# Reading mutations in a minibinder for elongation factor P

The target is elongation factor P from Sphingomonadales.

Target sequence: MPILVAAVCLAAPAPALSQSGAPLTTLPVGRYQCSLPGDAGGAAWVPIEELRFSIKNASRYLSPQGDGTYLMRGKELVFTRGPLKDQRFQRMGTSILRKIGVDGSLSRLRCVRTGPLQ

Starting minibinder: VIERKLKKMEKFLKELKKISRPYGRVLRIIVENRMRDLEKKADKGDLTEDDVDEAFDDIKSILKYILEKFDDKDLSKSDRKILKRILRELAA

Modelled complex:
């Protein structure tokens, strides 16, 4: 009688990259929209309007709830003042950010640059 | 009071030139951008003391983050002294 053993591998959330030693950089100027993956029967991405923001220059952002400051260290974005203060994101390329959770792991929440300031 | 604080921001730019590492240039750009924003408001006659205090608070928050999160590999002992001095003057 054959015995079938099924191994179930649980995927762990990926940790954010360490930025020790990384230089200060800037985030591209423009508008950013944030979203979560949608349900199987719905849209691929569901917008999170409260997290939308625009990068004005090398240090400032605008949001619907007010403005503030940000800092880029290597690939890590941190909001240092304003309505989004203490939120952290890892830059995944030119225009894609993933939110870093409180446990230091990357979440499924993504922000993408959608256009220039206007 | 506004003129005195704007002269402090010019002093901060000169102090930041003493940082030879590449992040010093980014910090100078940040201060320059805030000065440019204030200058635009001044040209329109819209500059208030609150605007300048907000700029000081913005720079203060960035320096606090750097001093808390950068280790000795990123931030030399002399660089820490420069940033701490600027932070004290921002708070004064």

All structures and outcomes here come from computation and interface scoring, not from experiment.

## 1. D58->R

What happens when D58->R reverses a charge in helix 3 of the binder?

Result: The mutant scores below the starting design, which remains the baseline. D58 forms salt bridges with target R60 and R81 and rests against target T69. With arginine, the complex cannot be modelled with confidence. A long, positive side chain is probably crowded and repelled beside two target arginines.

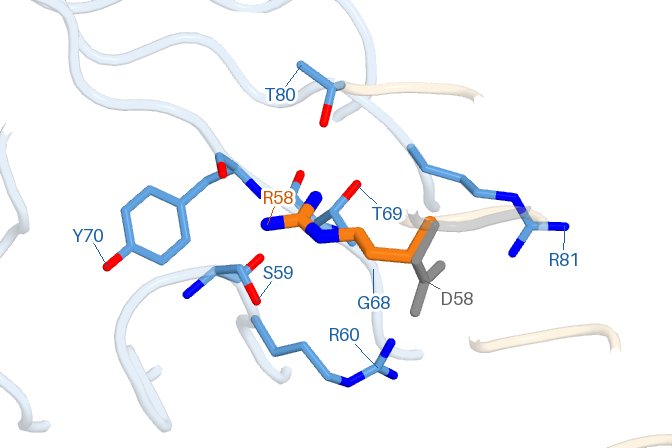
D58->R is overlaid on the earlier design's pose near target R60, T69 and R81, with the old side chain gray, the new one orange and target residues blue. Each close-up shows one of several predicted models, with close polar atoms joined by dashes; the discussion ignores those that don't recur across predictions.

## 2. D74->E

Does it matter if D74->E lengthens an acid in a binder loop by one carbon?

Result: The mutation is computed to be favorable and enters the baseline. Both acids form a salt bridge with target R73. Glutamate gives up a hydrogen bond to the backbone of target G21 and lies against target P23 instead. Its extra reach may let it pair with the arginine more comfortably.

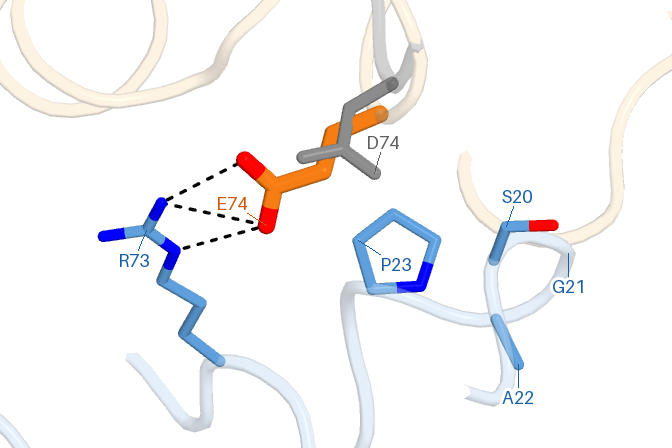
D74->E is shown with target G21, P23 and R73.

## 3. R34->D

How does the binder respond to R34->D, a charge reversal in helix 2?

Result: The mutant is far inferior by the score and is dropped. R34 lies against target R60 despite their like charges, so an acid might seem the natural partner, yet aspartate yields no reliable pose. Arginine's length and ability to stack may matter more here than the repulsion.

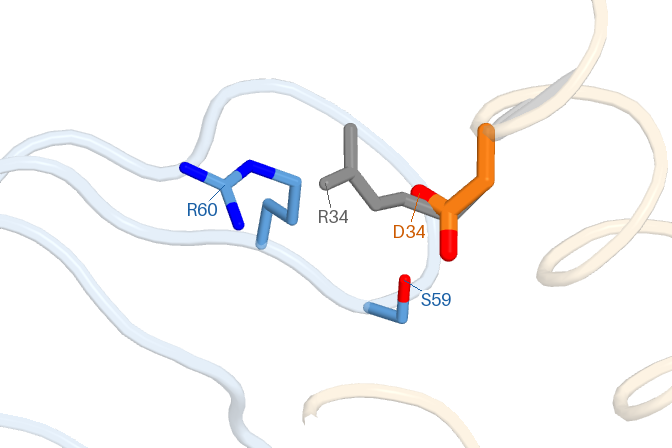
R34->D is overlaid on the earlier design's pose beside target S59 and R60.

## 4. F70->N and E74->F

What if F70->N and E74->F together move an aromatic ring along the binder's loop?

Result: The mutant scores about level with the baseline and is not kept. F70 packs against target P23, L24 and R73, whereas N70 only grazes target Q19 and G21. F74 loses the salt bridge to R73 but covers target G21, A22 and P23. Elsewhere, binder Y65 gains contact with R73 while binder L27 leaves L24. Gains and losses may cancel, though the two mutations cannot be judged separately.

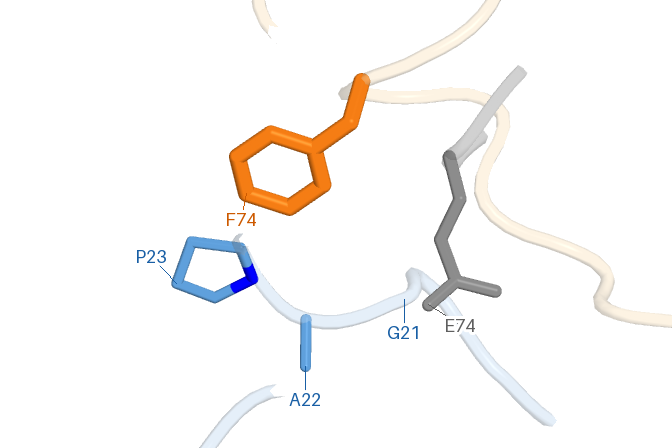
E74->F is shown with target G21, A22 and P23, the old binder overlaid on the new pose.

## 5. D58->S

What does D58->S, a small neutral side chain in helix 3, do to the design?

Result: This mutant scores far above the baseline and replaces it. Serine surrenders the salt bridges to target R60 and R81, but stays against target T69 and hydrogen-bonds to it, as binder S61 did before. Binder R34 gains hydrogen bonds to target S59 and T69, and binder N33 gains one to the backbone of target A58. The smaller residue seems to let helix 2 settle into a network worth more than the lost charge pairs.

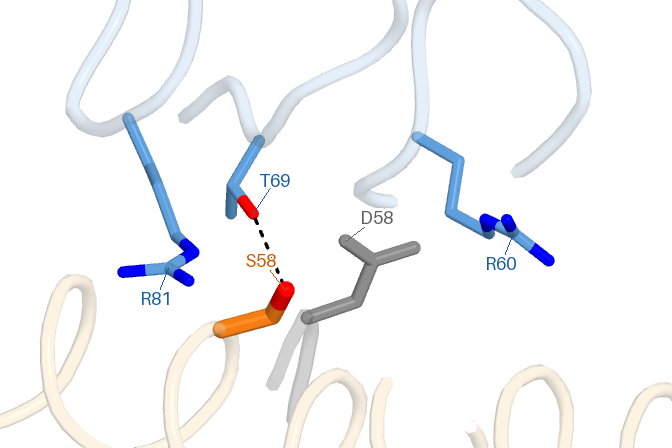
D58->S is shown with target R60, T69 and R81.

## 6. E68->K

How does E68->K, which turns a helix 3 acid into a base, fare?

Result: It is computed to be strongly unfavorable and is discarded. E68 has no lasting contact with the target, yet the lysine mutant cannot be placed confidently. The contacts do not explain this. Added positive charge facing an arginine-rich site, or a disturbance within the binder, are possible causes.

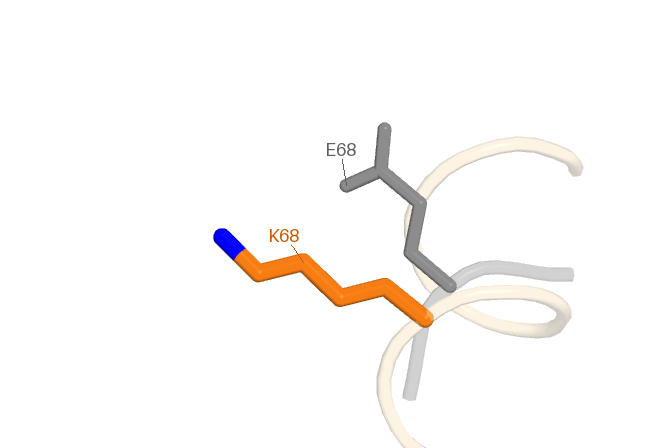
E68->K is shown with no target residue close enough to draw.

## 7. V1->N and N33->E

What comes of pairing V1->N at the binder's N-terminus with N33->E in helix 2?

Result: The pair is superior by the score, and both mutations join the baseline. Position 1 makes no stable target contact before or after. E33, like N33, sits against target N57 and hydrogen-bonds to the backbone of target A58. The contacts therefore leave the gain unexplained, and neither mutation can claim it alone.

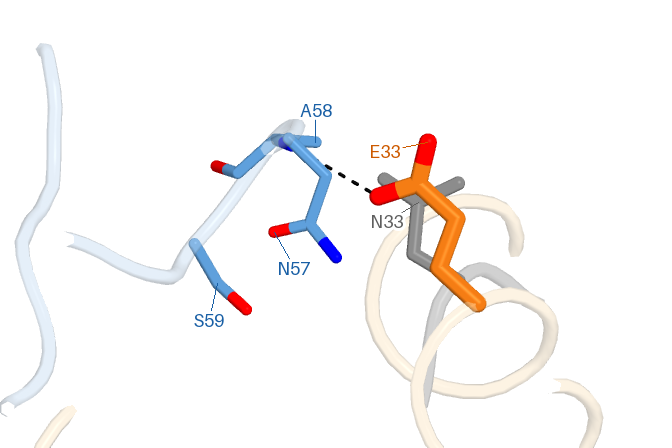
N33->E is shown with target N57, A58 and S59.

## 8. S58->D

With the baseline now changed, what does S58->D do by restoring the original helix 3 residue?

Result: The mutant scores below the baseline, so serine stays. The salt bridges to target R60 and R81 return, but binder R34 loses its hydrogen bonds to target S59 and T69, and binder D37 loses its salt bridge to R60. Aspartate appears to compete with helix 2 for this patch, which supports the reading of mutant 5.

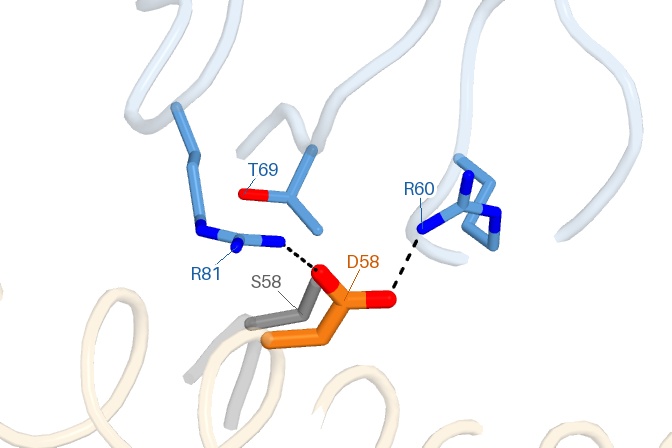
S58->D is shown with target R60, T69 and R81.

## 9. R34->I and E54->N

How does the design take R34->I in helix 2 together with E54->N in helix 3?

Result: The combination is computed to be highly unfavorable and is not adopted. I34 only brushes target A58, replacing arginine's hydrogen bonds to target S59 and T69 and its packing on target R60. N54 gains a hydrogen bond to target R81, which E54 hardly reaches. Binder L27 and I66 also lose their hydrophobic contacts. Losing R34 is the likelier cause, given mutant 3, but this pair does not isolate it.

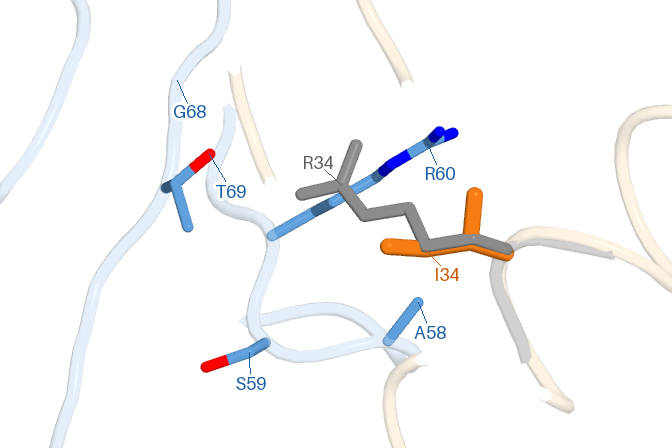
R34->I is shown with target A58, S59, R60 and T69.

## 10. K64->R

Is there any effect when K64->R exchanges one base for another in helix 3?

Result: The mutation is essentially neutral by the score, and K64 stays. Neither side chain holds a contact with the target. Since the charge is also preserved, the interface presumably notices little.

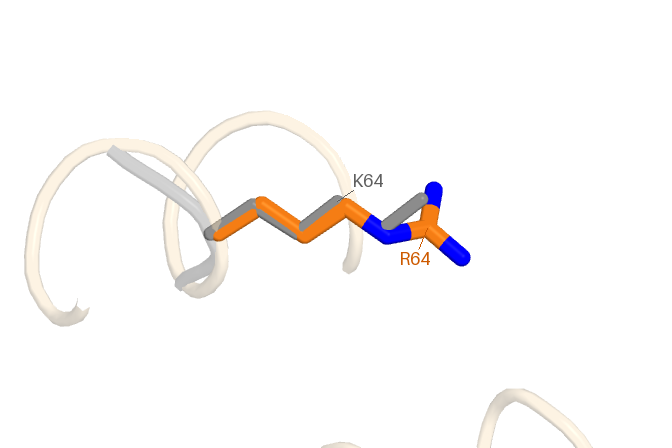
K64->R is shown with no target residue near enough to appear.

## 11. I30->V and S58->D

What happens when I30->V in helix 2 accompanies S58->D in helix 3?

Result: The mutant scores far below the baseline and is set aside. D58 again pairs with target R60 and R81, at the expense of binder R34's hydrogen bonds and binder D37's salt bridge. V30 touches target A58 and S59 just as I30 does. Because S58->D alone costs less on the same baseline, valine seems to add a penalty, perhaps through looser packing or its weaker preference for helices.

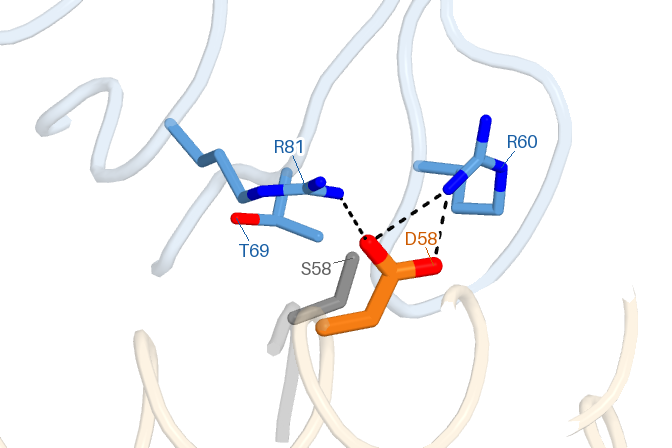
S58->D, one of the two mutations, is shown with target R60, T69 and R81.

## 12. L27->F

What does L27->F, a larger hydrophobic residue in helix 2, bring?

Result: By the score it is much inferior, so leucine is retained. L27 packs against L24 in a target loop, while F27 makes only glancing contact. Binder I66 also loses touch with target L71. The rigid ring probably fits this space poorly and disturbs the packing nearby.

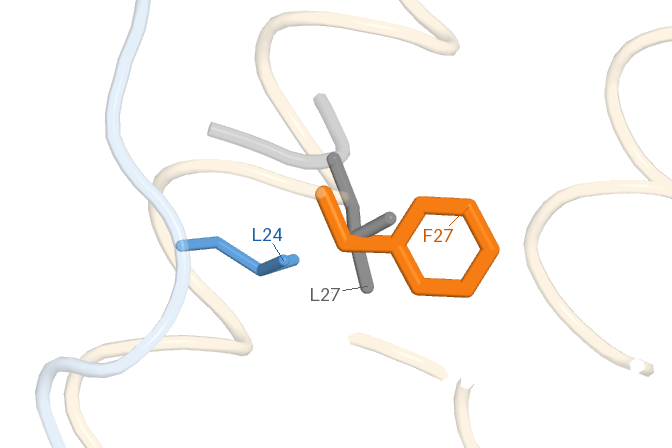
L27->F is shown with target L24.

## 13. Y23->V and D71->P

How do Y23->V in helix 2 and D71->P in a binder loop fare together?

Result: They are computed to be very unfavorable, and neither is kept. Y23 lies against target L24, but V23 has no consistent target contact. P71 just skims target R73, where D71 has no stable partner. The binder shifts, and its V26 and L27 also leave L24. Either the shorter side chain or proline's constraint on the backbone could be responsible.

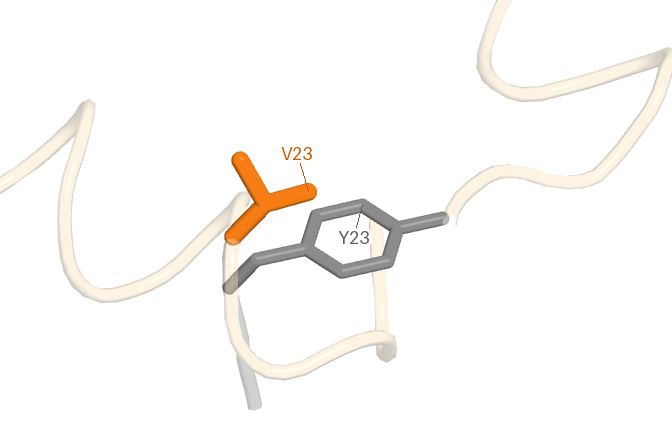
Y23->V is shown with the old binder overlaid on the new pose and no target residue in drawing range.

## 14. R34->Y

What follows when R34->Y puts an aromatic side chain in helix 2?

Result: The mutant scores far below the baseline, which keeps R34. Tyrosine still packs against target R60 but makes neither hydrogen bond to target S59 or T69. Binder S58 also loses T69, and binder D57 no longer packs against target R81. Bulk alone is evidently insufficient: all three replacements at position 34 lack arginine's long reach with several hydrogen-bond donors at the tip.

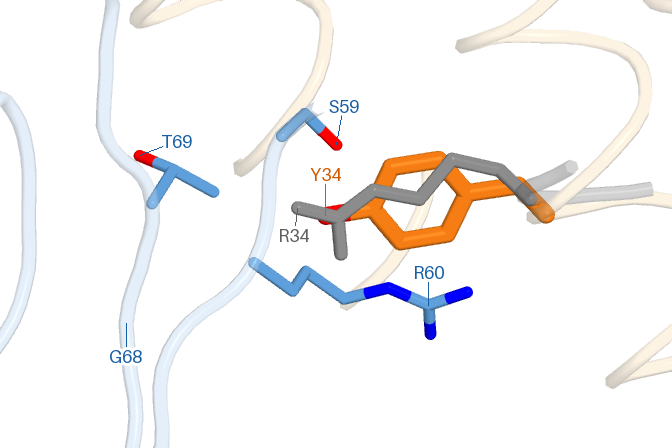
R34->Y is shown with target S59, R60 and T69.

## 15. S58->E

How does a longer acid behave when S58->E places it in helix 3?

Result: It is far inferior by the score, and S58 remains. Glutamate forms salt bridges with target R60 and R81 and packs against target T69 and R81. However, serine's hydrogen bond to T69 disappears, as do those from binder R34 to T69 and from binder S61 to target T80. With aspartate, glutamate and arginine all trailing serine, this position seems to favor a small neutral side chain over either charge.

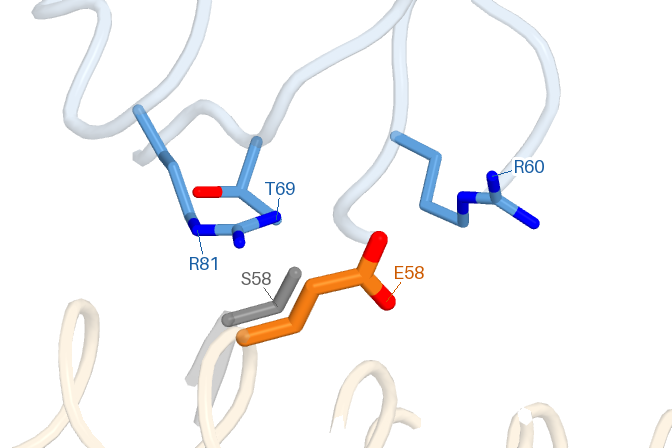
S58->E is shown with target R60, T69 and R81.

## 16. V26->F

What changes when V26->F enlarges a hydrophobic residue in helix 2?

Result: The mutant scores about the same as the baseline and is not carried forward. F26 keeps valine's contact with target L24 and extends to target T25. Meanwhile, binder Y23 and L27 lose L24, and binder I66 loses target L71. The ring appears to substitute for other packing without adding to it.

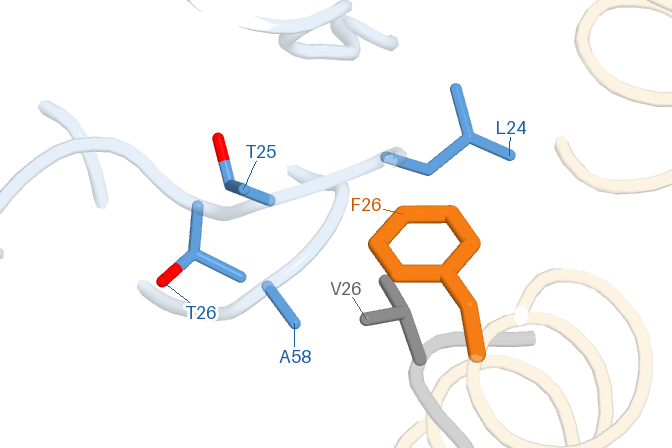
V26->F is shown with target L24, T25, T26 and A58.

## 17. E74->Q

What is the effect of E74->Q, which turns the loop's acid into an amide?

Result: The mutation is computed to be unfavorable, so E74 stays. In this baseline, glutamate touches target G21 and forms a salt bridge with target R73. Glutamine makes only a hydrogen bond to R73. As the two are nearly the same size, the charge probably accounts for the difference.

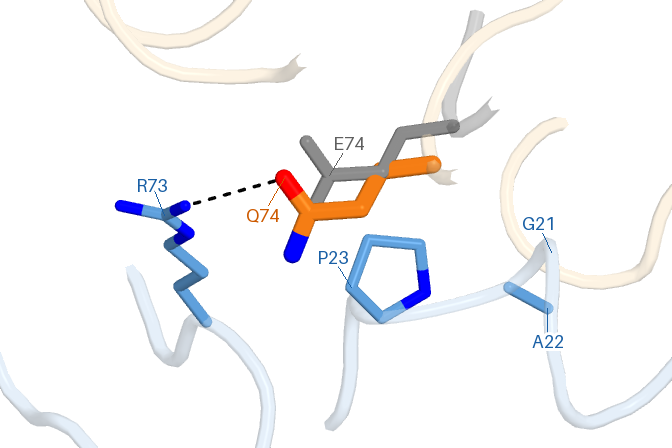
E74->Q is shown with target G21, A22, P23 and R73.

## The best design and what the target wants

The best design is mutant 7, carrying V1->N, N33->E, D58->S and D74->E. It scores far above the starting design, and its interface is predicted with confidence.

Final sequence: NIERKLKKMEKFLKELKKISRPYGRVLRIIVEERMRDLEKKADKGDLTEDDVDEAFDSIKSILKYILEKFDDKELSKSDRKILKRILRELAA

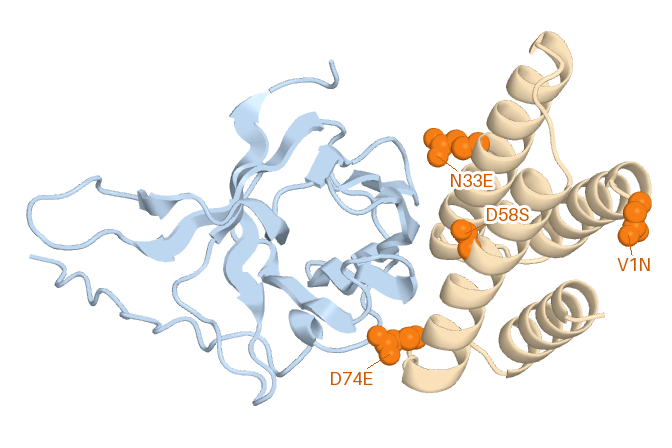
The final complex is shown with the target pale blue, the binder pale orange and the side chains that differ from the start as orange spheres.

The predictions favor a polar center with arginine at binder position 34 and a small, neutral hydrogen-bonding residue at 58, both engaging target T69. Around them, binder D37 and D57 pair with target R60 and R81, binder S61 hydrogen-bonds to target T80, and binder E33 to the backbone of target A58. At position 74, glutamate is the preferred partner for target R73.

The modelled hydrophobic contacts come from binder Y23, V26, L27 and F70 around target L24, binder I30 against target A58 and S59, and binder I62, Y65 and I66 over target L71. Leucine suits position 27 and isoleucine probably suits 30, while 26 tolerates a ring without benefit.

The predictions argue against replacing R34, placing a charge at 58, putting phenylalanine at 27 or lysine at 68, and combining valine at 23 with proline at 71. On this arginine-rich surface, a salt bridge appears to help only when it leaves the neighboring hydrogen bonds intact.